Designing a minibinder against thioredoxin from Micrococcales

Target thioredoxin: MTAKATTSATFEQDVLQADGPVLVDFWAEWCGPCRMVSPVLDEIAAENPDKITVLKLNVDENPDLAMKYQITSIPAMKVFDKGEVKTSIIGAKPKFALEQDLADYLK

Starting binder: ESFEERIRRLERRMREARERGKPIMGIIFALNELMDSAPNREARRVVRRKARELLEYARGNPSLRRFLRELLRR

Computed backbone of the complex, before any changes:
Amino acid sequence: MTAKATTSATFEQDVLQADGPVLVDFWAEWCGPCRMVSPVLDEIAAENPDKITVLKLNVDENPDLAMKYQITSIPAMKVFDKGEVKTSIIGAKPKFALEQDLADYLK
Amino acid sequence: ESFEERIRRLERRMREARERGKPIMGIIFALNELMDSAPNREARRVVRRKARELLEYARGNPSLRRFLRELLRR
Repeated sequence: MTAKATTSATFEQDVLQADGPVLVDFWAEWCGPCRMVSPVLDEIAAENPDKITVLKLNVDENPDLAMKYQITSIPAMKVFDKGEVKTSIIGAKPKFALEQDLADYLK
Repeated sequence: ESFEERIRRLERRMREARERGKPIMGIIFALNELMDSAPNREARRVVRRKARELLEYARGNPSLRRFLRELLRR
């Protein structure tokens, strides 16, 4: 199941006011490594449906959010919980490494 | 790939974006990478000059202009 998109118009509701942790996957069409990371995040979310939600944010379509959260390279992932950034993950990583970075949420 | 080759590739991307109306966030990110790896002050000036060219293209987009201005401060 492919993760849902979030945008500047929906981000407050989708992410900041969410009832649990939300991982936001910052991506763009021109980002080759993003295409490798996104399916891995989809797998992690599918395996942990009550623990973490994964959403995707296109930085070309939402440059204001990319600026607000200081995204200067992609792939980049930020975990939001209770309206705050709790974890930042930068760069493409294998599933094992992403699961380690997310361990606090996947328990 | 050398710094000069990366700059030439960037210039092609900039021309294509202007001609076809393509998004420029990827170009801005590439400029930040070029600034990170610039071998000397003259290379840094080249990167700043490209960023200034993009400011005009980014008219009407405060977020893109802010990205470019942050790069220019480096």

All structures and effects on binding described here were computed, and none was measured.

1. The starting binder served as the reference. The first design put valine in place of its Ile24, a loop residue with no stable contact to the target. The edit was predicted to make binding much weaker, and no reliable complex emerged. The contacts did not explain why removing one carbon here cost so much.

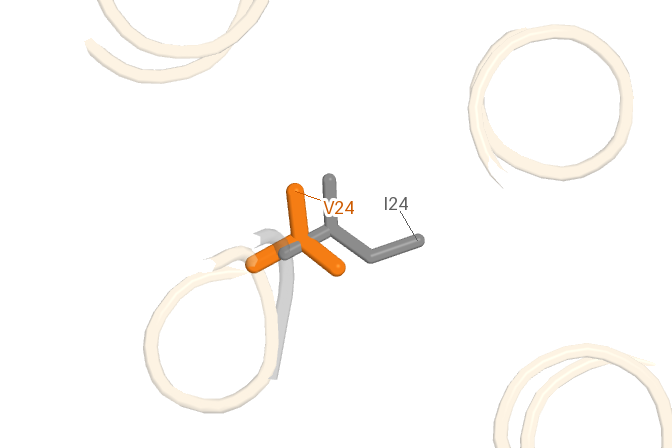
Valine in place of binder Ile24, with no target residue near enough to draw; close-ups show old side chains in gray, new ones in orange and target residues in blue. In every panel, a dashed line is a polar contact in that particular model; the text counts only contacts that most of the models share.

2. The binder received histidine in place of Phe29, tyrosine in place of Phe67 and aspartate in place of Glu70. Phe29, in helix 2, had rested against target loop residues Trp30 and Ile71 through Ile74. In helix 4, Phe67 had touched target Ala66 and Met67, and Glu70 had touched that same methionine. Relative to the reference, this design was predicted to bind far worse. Its placement was uncertain, but a smaller, more polar ring may have suited the Phe29 site poorly.

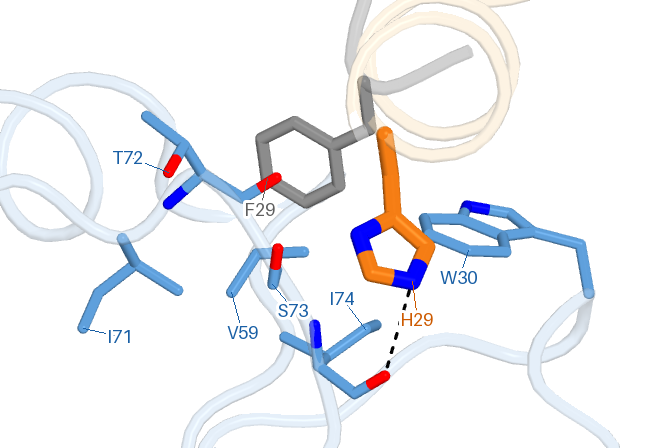
Histidine in place of binder Phe29, with target Trp30, Val59 and Ile71 through Ile74.

3. Binder helix 2 took asparagine in place of Met25, phenylalanine in place of Gly26 and tyrosine in place of Phe29. Met25 had lain against target Val59 and Asp60, Gly26 had grazed target Trp30 and Asp60, and Phe29 had made its broad loop contact. Computed affinity came out far behind the reference, with no dependable binding geometry. Added polarity at 25 and 29, or crowding where glycine had been, could have been responsible.

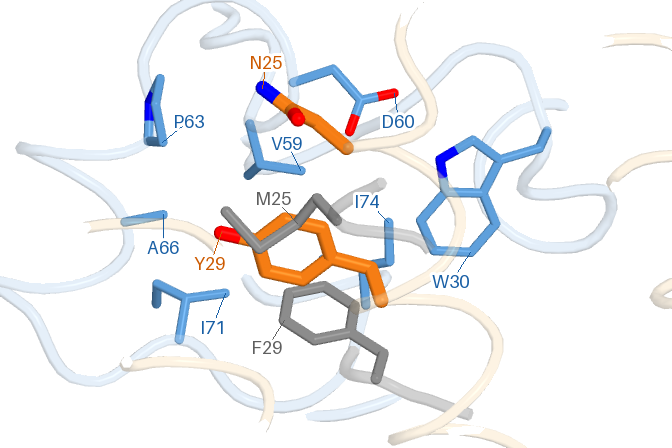
Tyrosine and asparagine in place of binder Phe29 and Met25, near target Trp30, Val59, Asp60 and Ile71.

4. This design carried asparagine in place of Pro23, tryptophan in place of Arg66 and valine in place of Phe67. The binder's loop proline had touched target Asp60, while the other two had met target Met67, with Phe67 also reaching Ala66. After these edits, the binder was expected to hold far more loosely. No convincing complex formed; valine may have been too short to replace the ring.

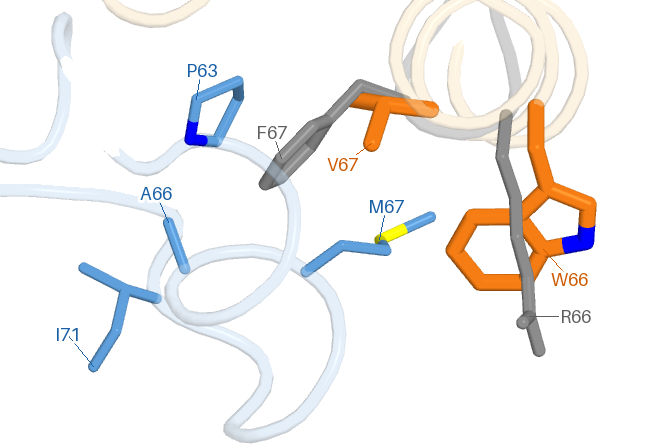
Valine and tryptophan in place of binder Phe67 and Arg66, overlaid on the reference pose beside target Pro63, Ala66, Met67 and Ile71.

5. The binder took tyrosine in place of Met25, aspartate in place of Phe29, lysine in place of Ser63 and isoleucine in place of Leu64. The first two had contacted the target's loops; Ser63 had touched its helical Pro63 and Asp64, and Leu64 its Pro63. Given these edits, the model expected greatly diminished binding. The arrangement was unresolved, though burying a charge at 29 was one plausible penalty.

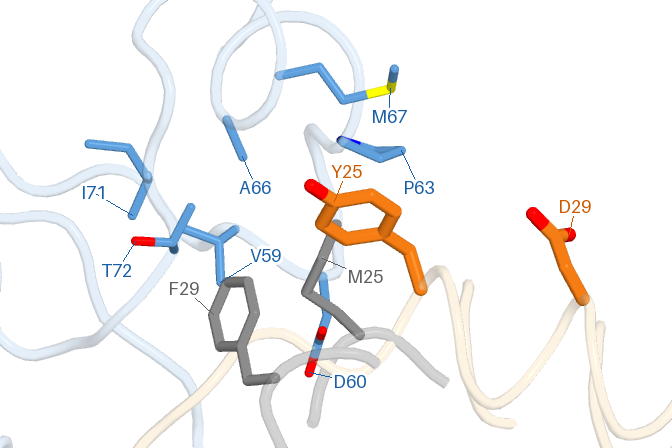
Tyrosine and aspartate in place of binder Met25 and Phe29, near target Val59, Asp60, Pro63 and Ile71.

6. The edits were tyrosine in place of both Gly26 and Phe29, valine in place of Arg66 and isoleucine in place of Phe67. The former binder pair had faced target Trp30 and nearby loop residues, and the latter pair target Met67. Predicted affinity went down, and the binder found no clear position. Valine and isoleucine, which branch near the backbone, may have supported helix 4 less well.

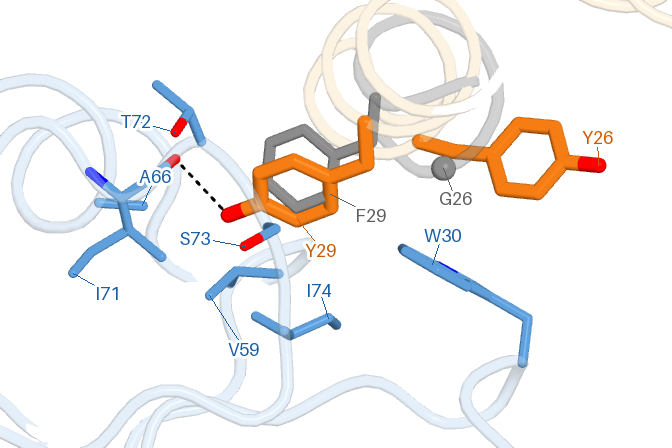
Tyrosines in place of binder Phe29 and Gly26, near target Trp30, Val59 and Ile71 through Ile74.

7. The sole edit was alanine in place of binder Leu64, which had leaned on target Pro63 from helix 4. It made predicted binding weaker and left the docking uncertain. This reference may have relied on the leucine's nonpolar contact with the proline ring.

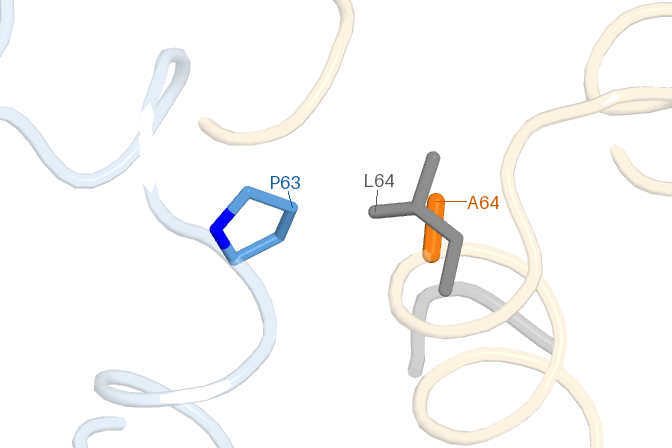
Alanine in place of binder Leu64, beside target Pro63.

8. The binder received arginine in place of Glu19, proline in place of Met25 and isoleucine in place of Phe29. Glu19, in helix 1, had no lasting target contact, whereas Met25 had met target Val59 and Asp60, and Phe29 target Trp30 and Ile71 through Ile74. Relative to the reference, the design was expected to bind worse. No trustworthy complex resulted, perhaps because both helix 2 replacements offered less nonpolar surface.

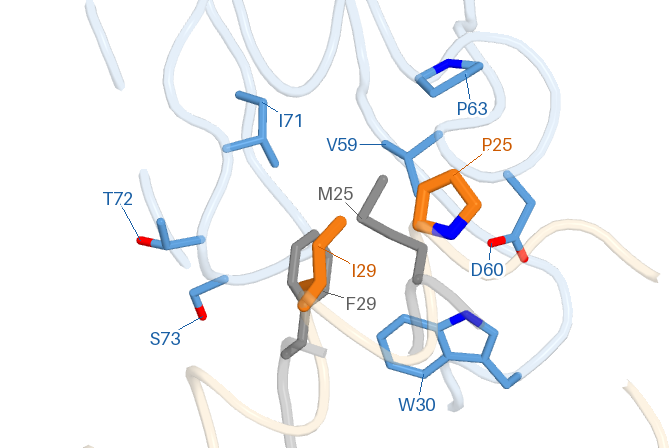
Isoleucine and proline in place of binder Phe29 and Met25, near target Trp30, Val59, Asp60 and Ile71.

9. This design had alanine in place of Pro23, tryptophan in place of Leu64 and methionine in place of Phe67. The old binder residues had touched target Asp60, Pro63 and the Ala66–Met67 pair, respectively. Modelled affinity came out behind the reference, without a settled pose. All the replacements were largely nonpolar, suggesting that shape also mattered.

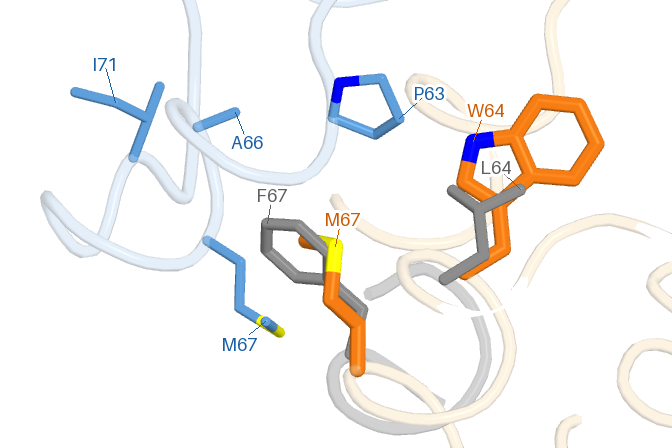
Methionine and tryptophan in place of binder Phe67 and Leu64, with target Pro63, Ala66, Met67 and Ile71.

10. Arginine was put in place of binder Ala38, a loop residue that made no consistent contact with the target. After this edit, the binder was predicted to bind more loosely. Its position became uncertain, and the contacts offered no explanation.

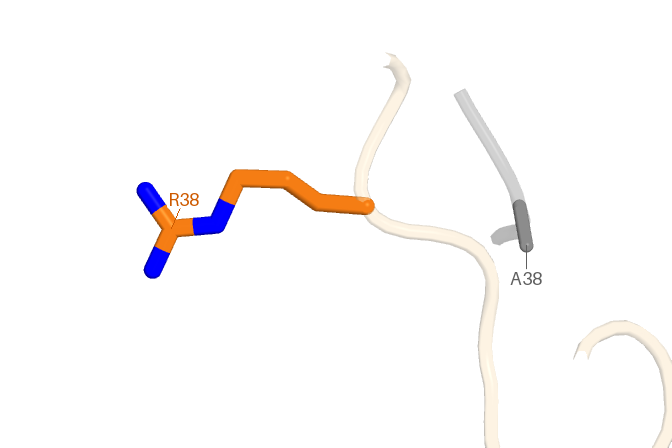
Arginine in place of binder Ala38, overlaid on the reference pose, with no target residue within drawing range.

11. The binder took lysine in place of Pro23, proline in place of Leu64 and tryptophan in place of Phe67, which had rested on target Asp60, Pro63 and the Ala66–Met67 pair, respectively. Given these edits, the model expected sharply diminished binding and gave no reliable complex. Proline may have distorted helix 4, or tryptophan may have fitted poorly.

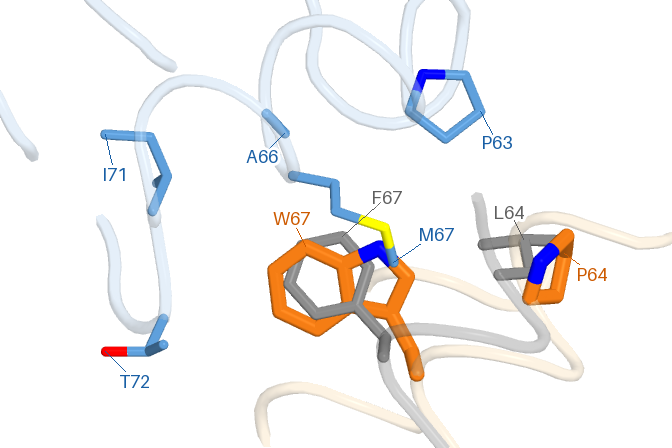
Tryptophan and proline in place of binder Phe67 and Leu64, near target Pro63, Ala66, Met67 and Ile71.

12. The edits were leucine in place of Met25, glutamate in place of Asn61, isoleucine in place of Ser63 and tyrosine in place of Phe67. These binder residues had, in turn, touched target Val59 and Asp60, brushed Pro63 from a loop, touched Pro63 and Asp64, and touched Ala66 and Met67. Predicted affinity went up, and this design became the reference. Binder Tyr67 hydrogen-bonded to the backbone of target Ala66, Met67 and Ile71, and binder Ile63 added contact with target Met67. Leu25 kept target Val59, while binder Glu61 and Leu64 had no steady partner. The new hydrogen bonds and nonpolar contact plausibly helped, although the same tyrosine had not rescued design 2.

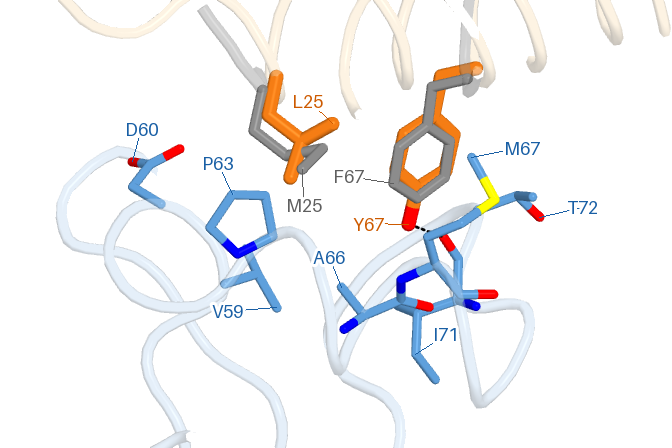
Tyrosine and leucine in place of binder Phe67 and Met25, with target Val59, Ala66, Met67 and Ile71.

13. The binder received phenylalanine in place of Leu25, lysine in place of Glu33, glutamate in place of Arg66 and isoleucine in place of Tyr67. Leu25 had touched target Val59, Glu33 had skimmed target Ser73 from helix 2, Arg66 had met target Met67, and Tyr67 had bonded to the target backbone. The edits made predicted binding much weaker, leaving no credible pose. Isoleucine's lack of a hydroxyl was one possible cause.

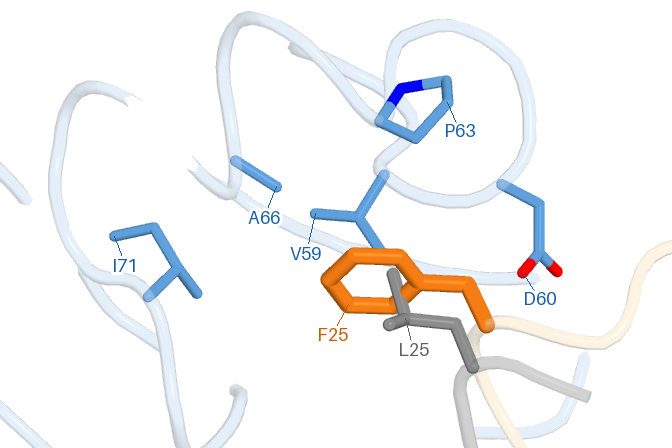
Phenylalanine in place of binder Leu25, near target Val59, Asp60, Pro63, Ala66 and Ile71.

14. This design carried glutamine in place of Phe29, aspartate in place of Glu33, valine in place of Ile63 and glutamate in place of Arg66. Binder Phe29 had covered target Trp30 and Ile71 through Ile74, with Glu33 just reaching Ser73; binder Ile63 and Arg66 had both lain on target Met67. Relative to the reference, it was predicted to bind far worse. The complex was poorly defined, possibly because nonpolar surface was lost from both helices.

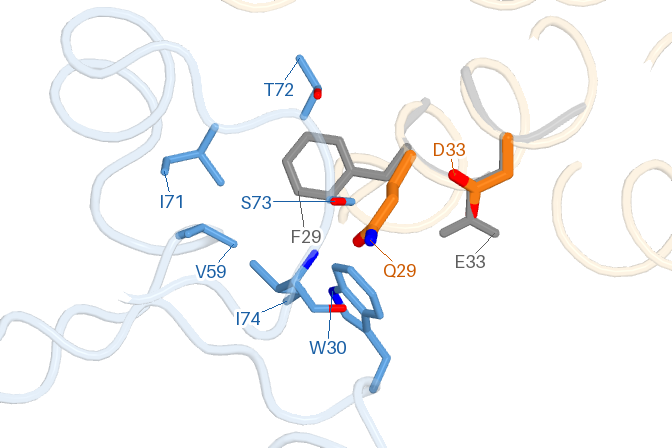
Glutamine and aspartate in place of binder Phe29 and Glu33, overlaid on the reference pose near target Trp30 and Ile71 through Ile74.

15. The binder took aspartate in place of Asn32, methionine in place of Glu33, proline in place of Tyr67 and valine in place of Glu70. Asn32, in helix 2, had lightly touched target Thr72, Glu33 target Ser73 and Glu70 target Met67, while Tyr67 had supplied hydrogen bonds. Computed affinity came out far behind the reference, with no secure docking. Proline removed the hydroxyl and probably disrupted helix 4 as well.

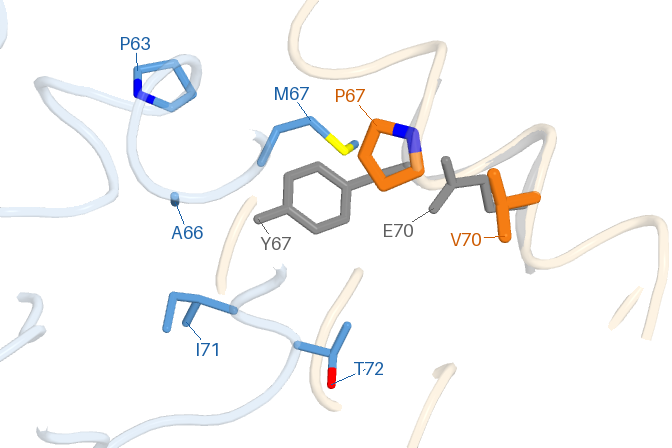
Proline and valine in place of binder Tyr67 and Glu70, overlaid on the reference pose near target Ala66, Met67, Ile71 and Thr72.

16. The edits were phenylalanine in place of Arg13, valine in place of Glu33 and serine in place of Leu64. Binder Arg13, in helix 1, and Leu64 had no steady target contact, and Glu33 had only grazed target Ser73. After these edits, the binder was expected to bind far more tightly, and it became the reference. Binder Phe13 and Ile27 now lay against target Trp30, which Phe29 released. Val33 brushed target Ser73 and Ile74, and Ser64 had no partner. The binder's Leu25 backbone gained a hydrogen bond to target Asp60, and Asn32 gained one to the target Thr72 backbone, while Tyr67 lost its bond to the target Met67 backbone. Better cover of the tryptophan ring may have driven the gain, but no edit was tested alone.

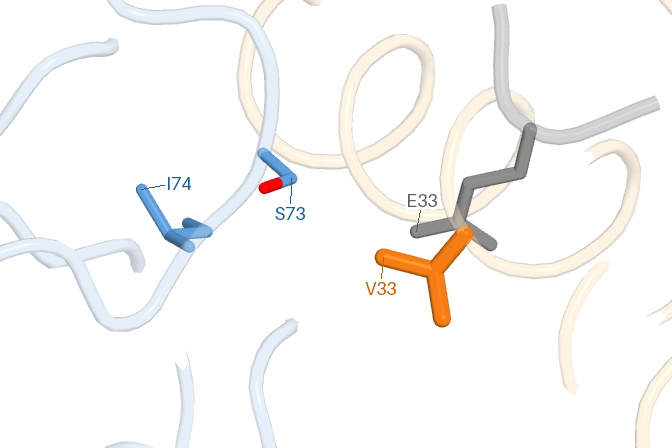
Valine in place of binder Glu33, beside target Ser73 and Ile74.

17. Phenylalanine was put in place of binder Tyr67, which had hydrogen-bonded to the backbone of target Ala66 and Ile71 and pressed against Met67, Ile71 and Thr72. Given this edit, the model expected greatly diminished binding. The ring retained only its contact with target Met67. Since just the hydroxyl had been removed, its hydrogen bonds probably anchored the ring against the target loop.

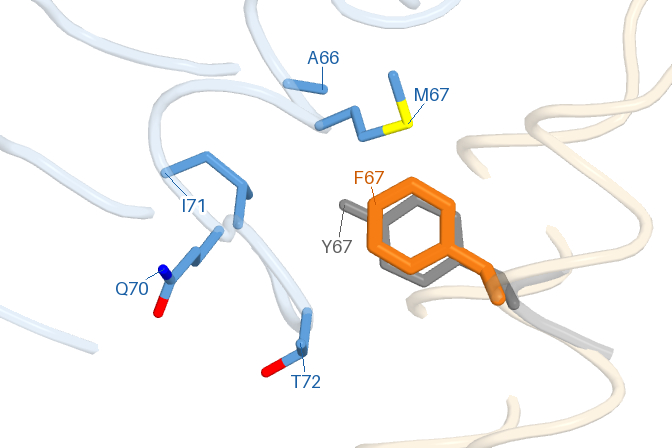
Phenylalanine in place of binder Tyr67, with target Ala66, Met67, Gln70, Ile71 and Thr72.

18. Valine was again put in place of binder Ile24, which by now made slight contact with target Asp60. Predicted affinity went up, and the design became the reference. Valine kept that slight contact, and binder Glu16 came close to the similarly charged target Glu29, so the contacts did not explain the gain. The contrast with design 1 suggested that this edit's effect depended on the surrounding sequence.

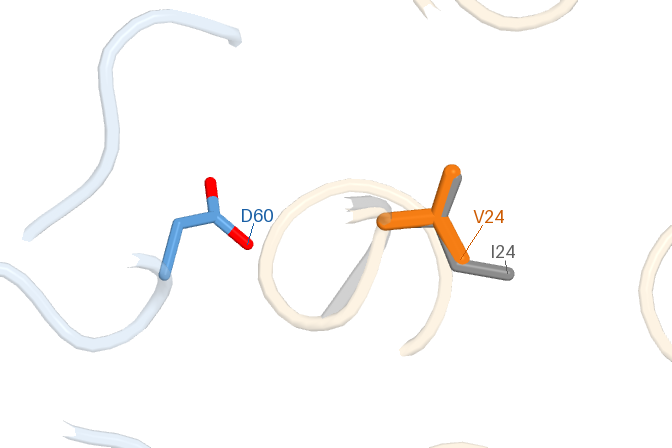
Valine in place of binder Ile24, beside target Asp60.

19. The binder received arginine in place of Phe13, methionine in place of Leu25, leucine in place of Ile27 and phenylalanine in place of Tyr67. Phe13 and Ile27 had covered target Trp30; Leu25 had touched target Val59 and Pro63 and bonded through its backbone to Asp60; Tyr67 had bonded to the target backbone. The edits made predicted binding much weaker, with no reliable complex. Losing the hydroxyl may have sufficed, as in design 17, and disturbing the Trp30 contacts could have added to the cost.

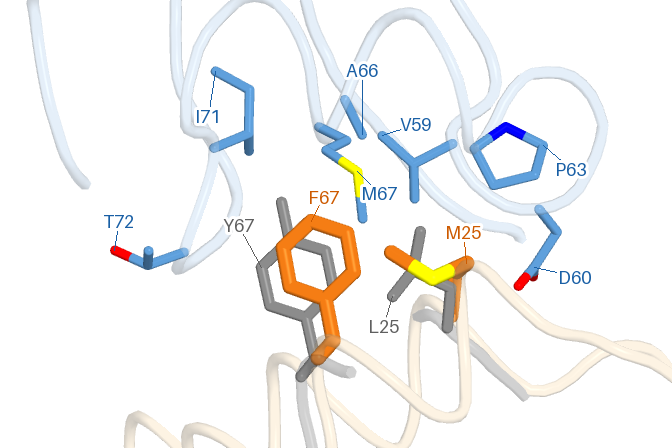
Methionine and phenylalanine in place of binder Leu25 and Tyr67, near target Val59, Asp60, Ala66, Met67 and Ile71.

The best binder was design 18, which combined the edits of designs 12, 16 and 18. It had a confidently modelled interface and far stronger predicted binding than the start.

Final binder: ESFEERIRRLERFMREARERGKPVLGIIFALNVLMDSAPNREARRVVRRKARELLEYARGEPISRRYLRELLRR

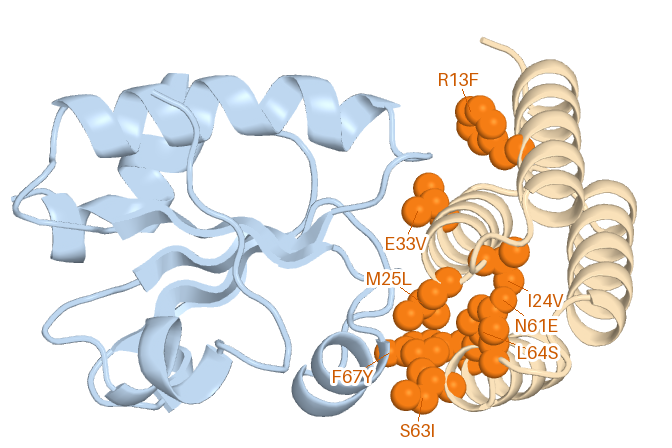
The final complex, with the target in pale blue, the binder in pale orange and side chains that differ from the start as orange spheres.

For this target, the predictions favored nonpolar contact secured by hydrogen bonds. The clearest preference was for tyrosine at binder position 67, its ring against target Met67 and its hydroxyl reaching the backbone of target Ala66 and Ile71. Binder Phe29 lay among target Val59, Ala66 and Ile71 through Ile74; every design that replaced it fared worse, though each carried other edits too. Target Trp30 was met by aromatic and branched nonpolar side chains at binder positions 13 and 27. Binder Leu25 covered target Val59 and Pro63, and binder Ile63, helped by Arg66, covered the target helix around Met67.

The favored polar contacts ran from the backbone of binder Leu25 and Gly26 to target Asp60, beside binder Pro23; from binder Asn32 to the target Thr72 backbone; and from binder Arg20 to target Glu29 as a salt bridge. With less certainty, because the edits came in groups, the predictions argued against polar or smaller residues at binder position 29, large rings at 25 and 26, and proline within helix 4. Most directly, they argued against removing the hydroxyl of binder Tyr67.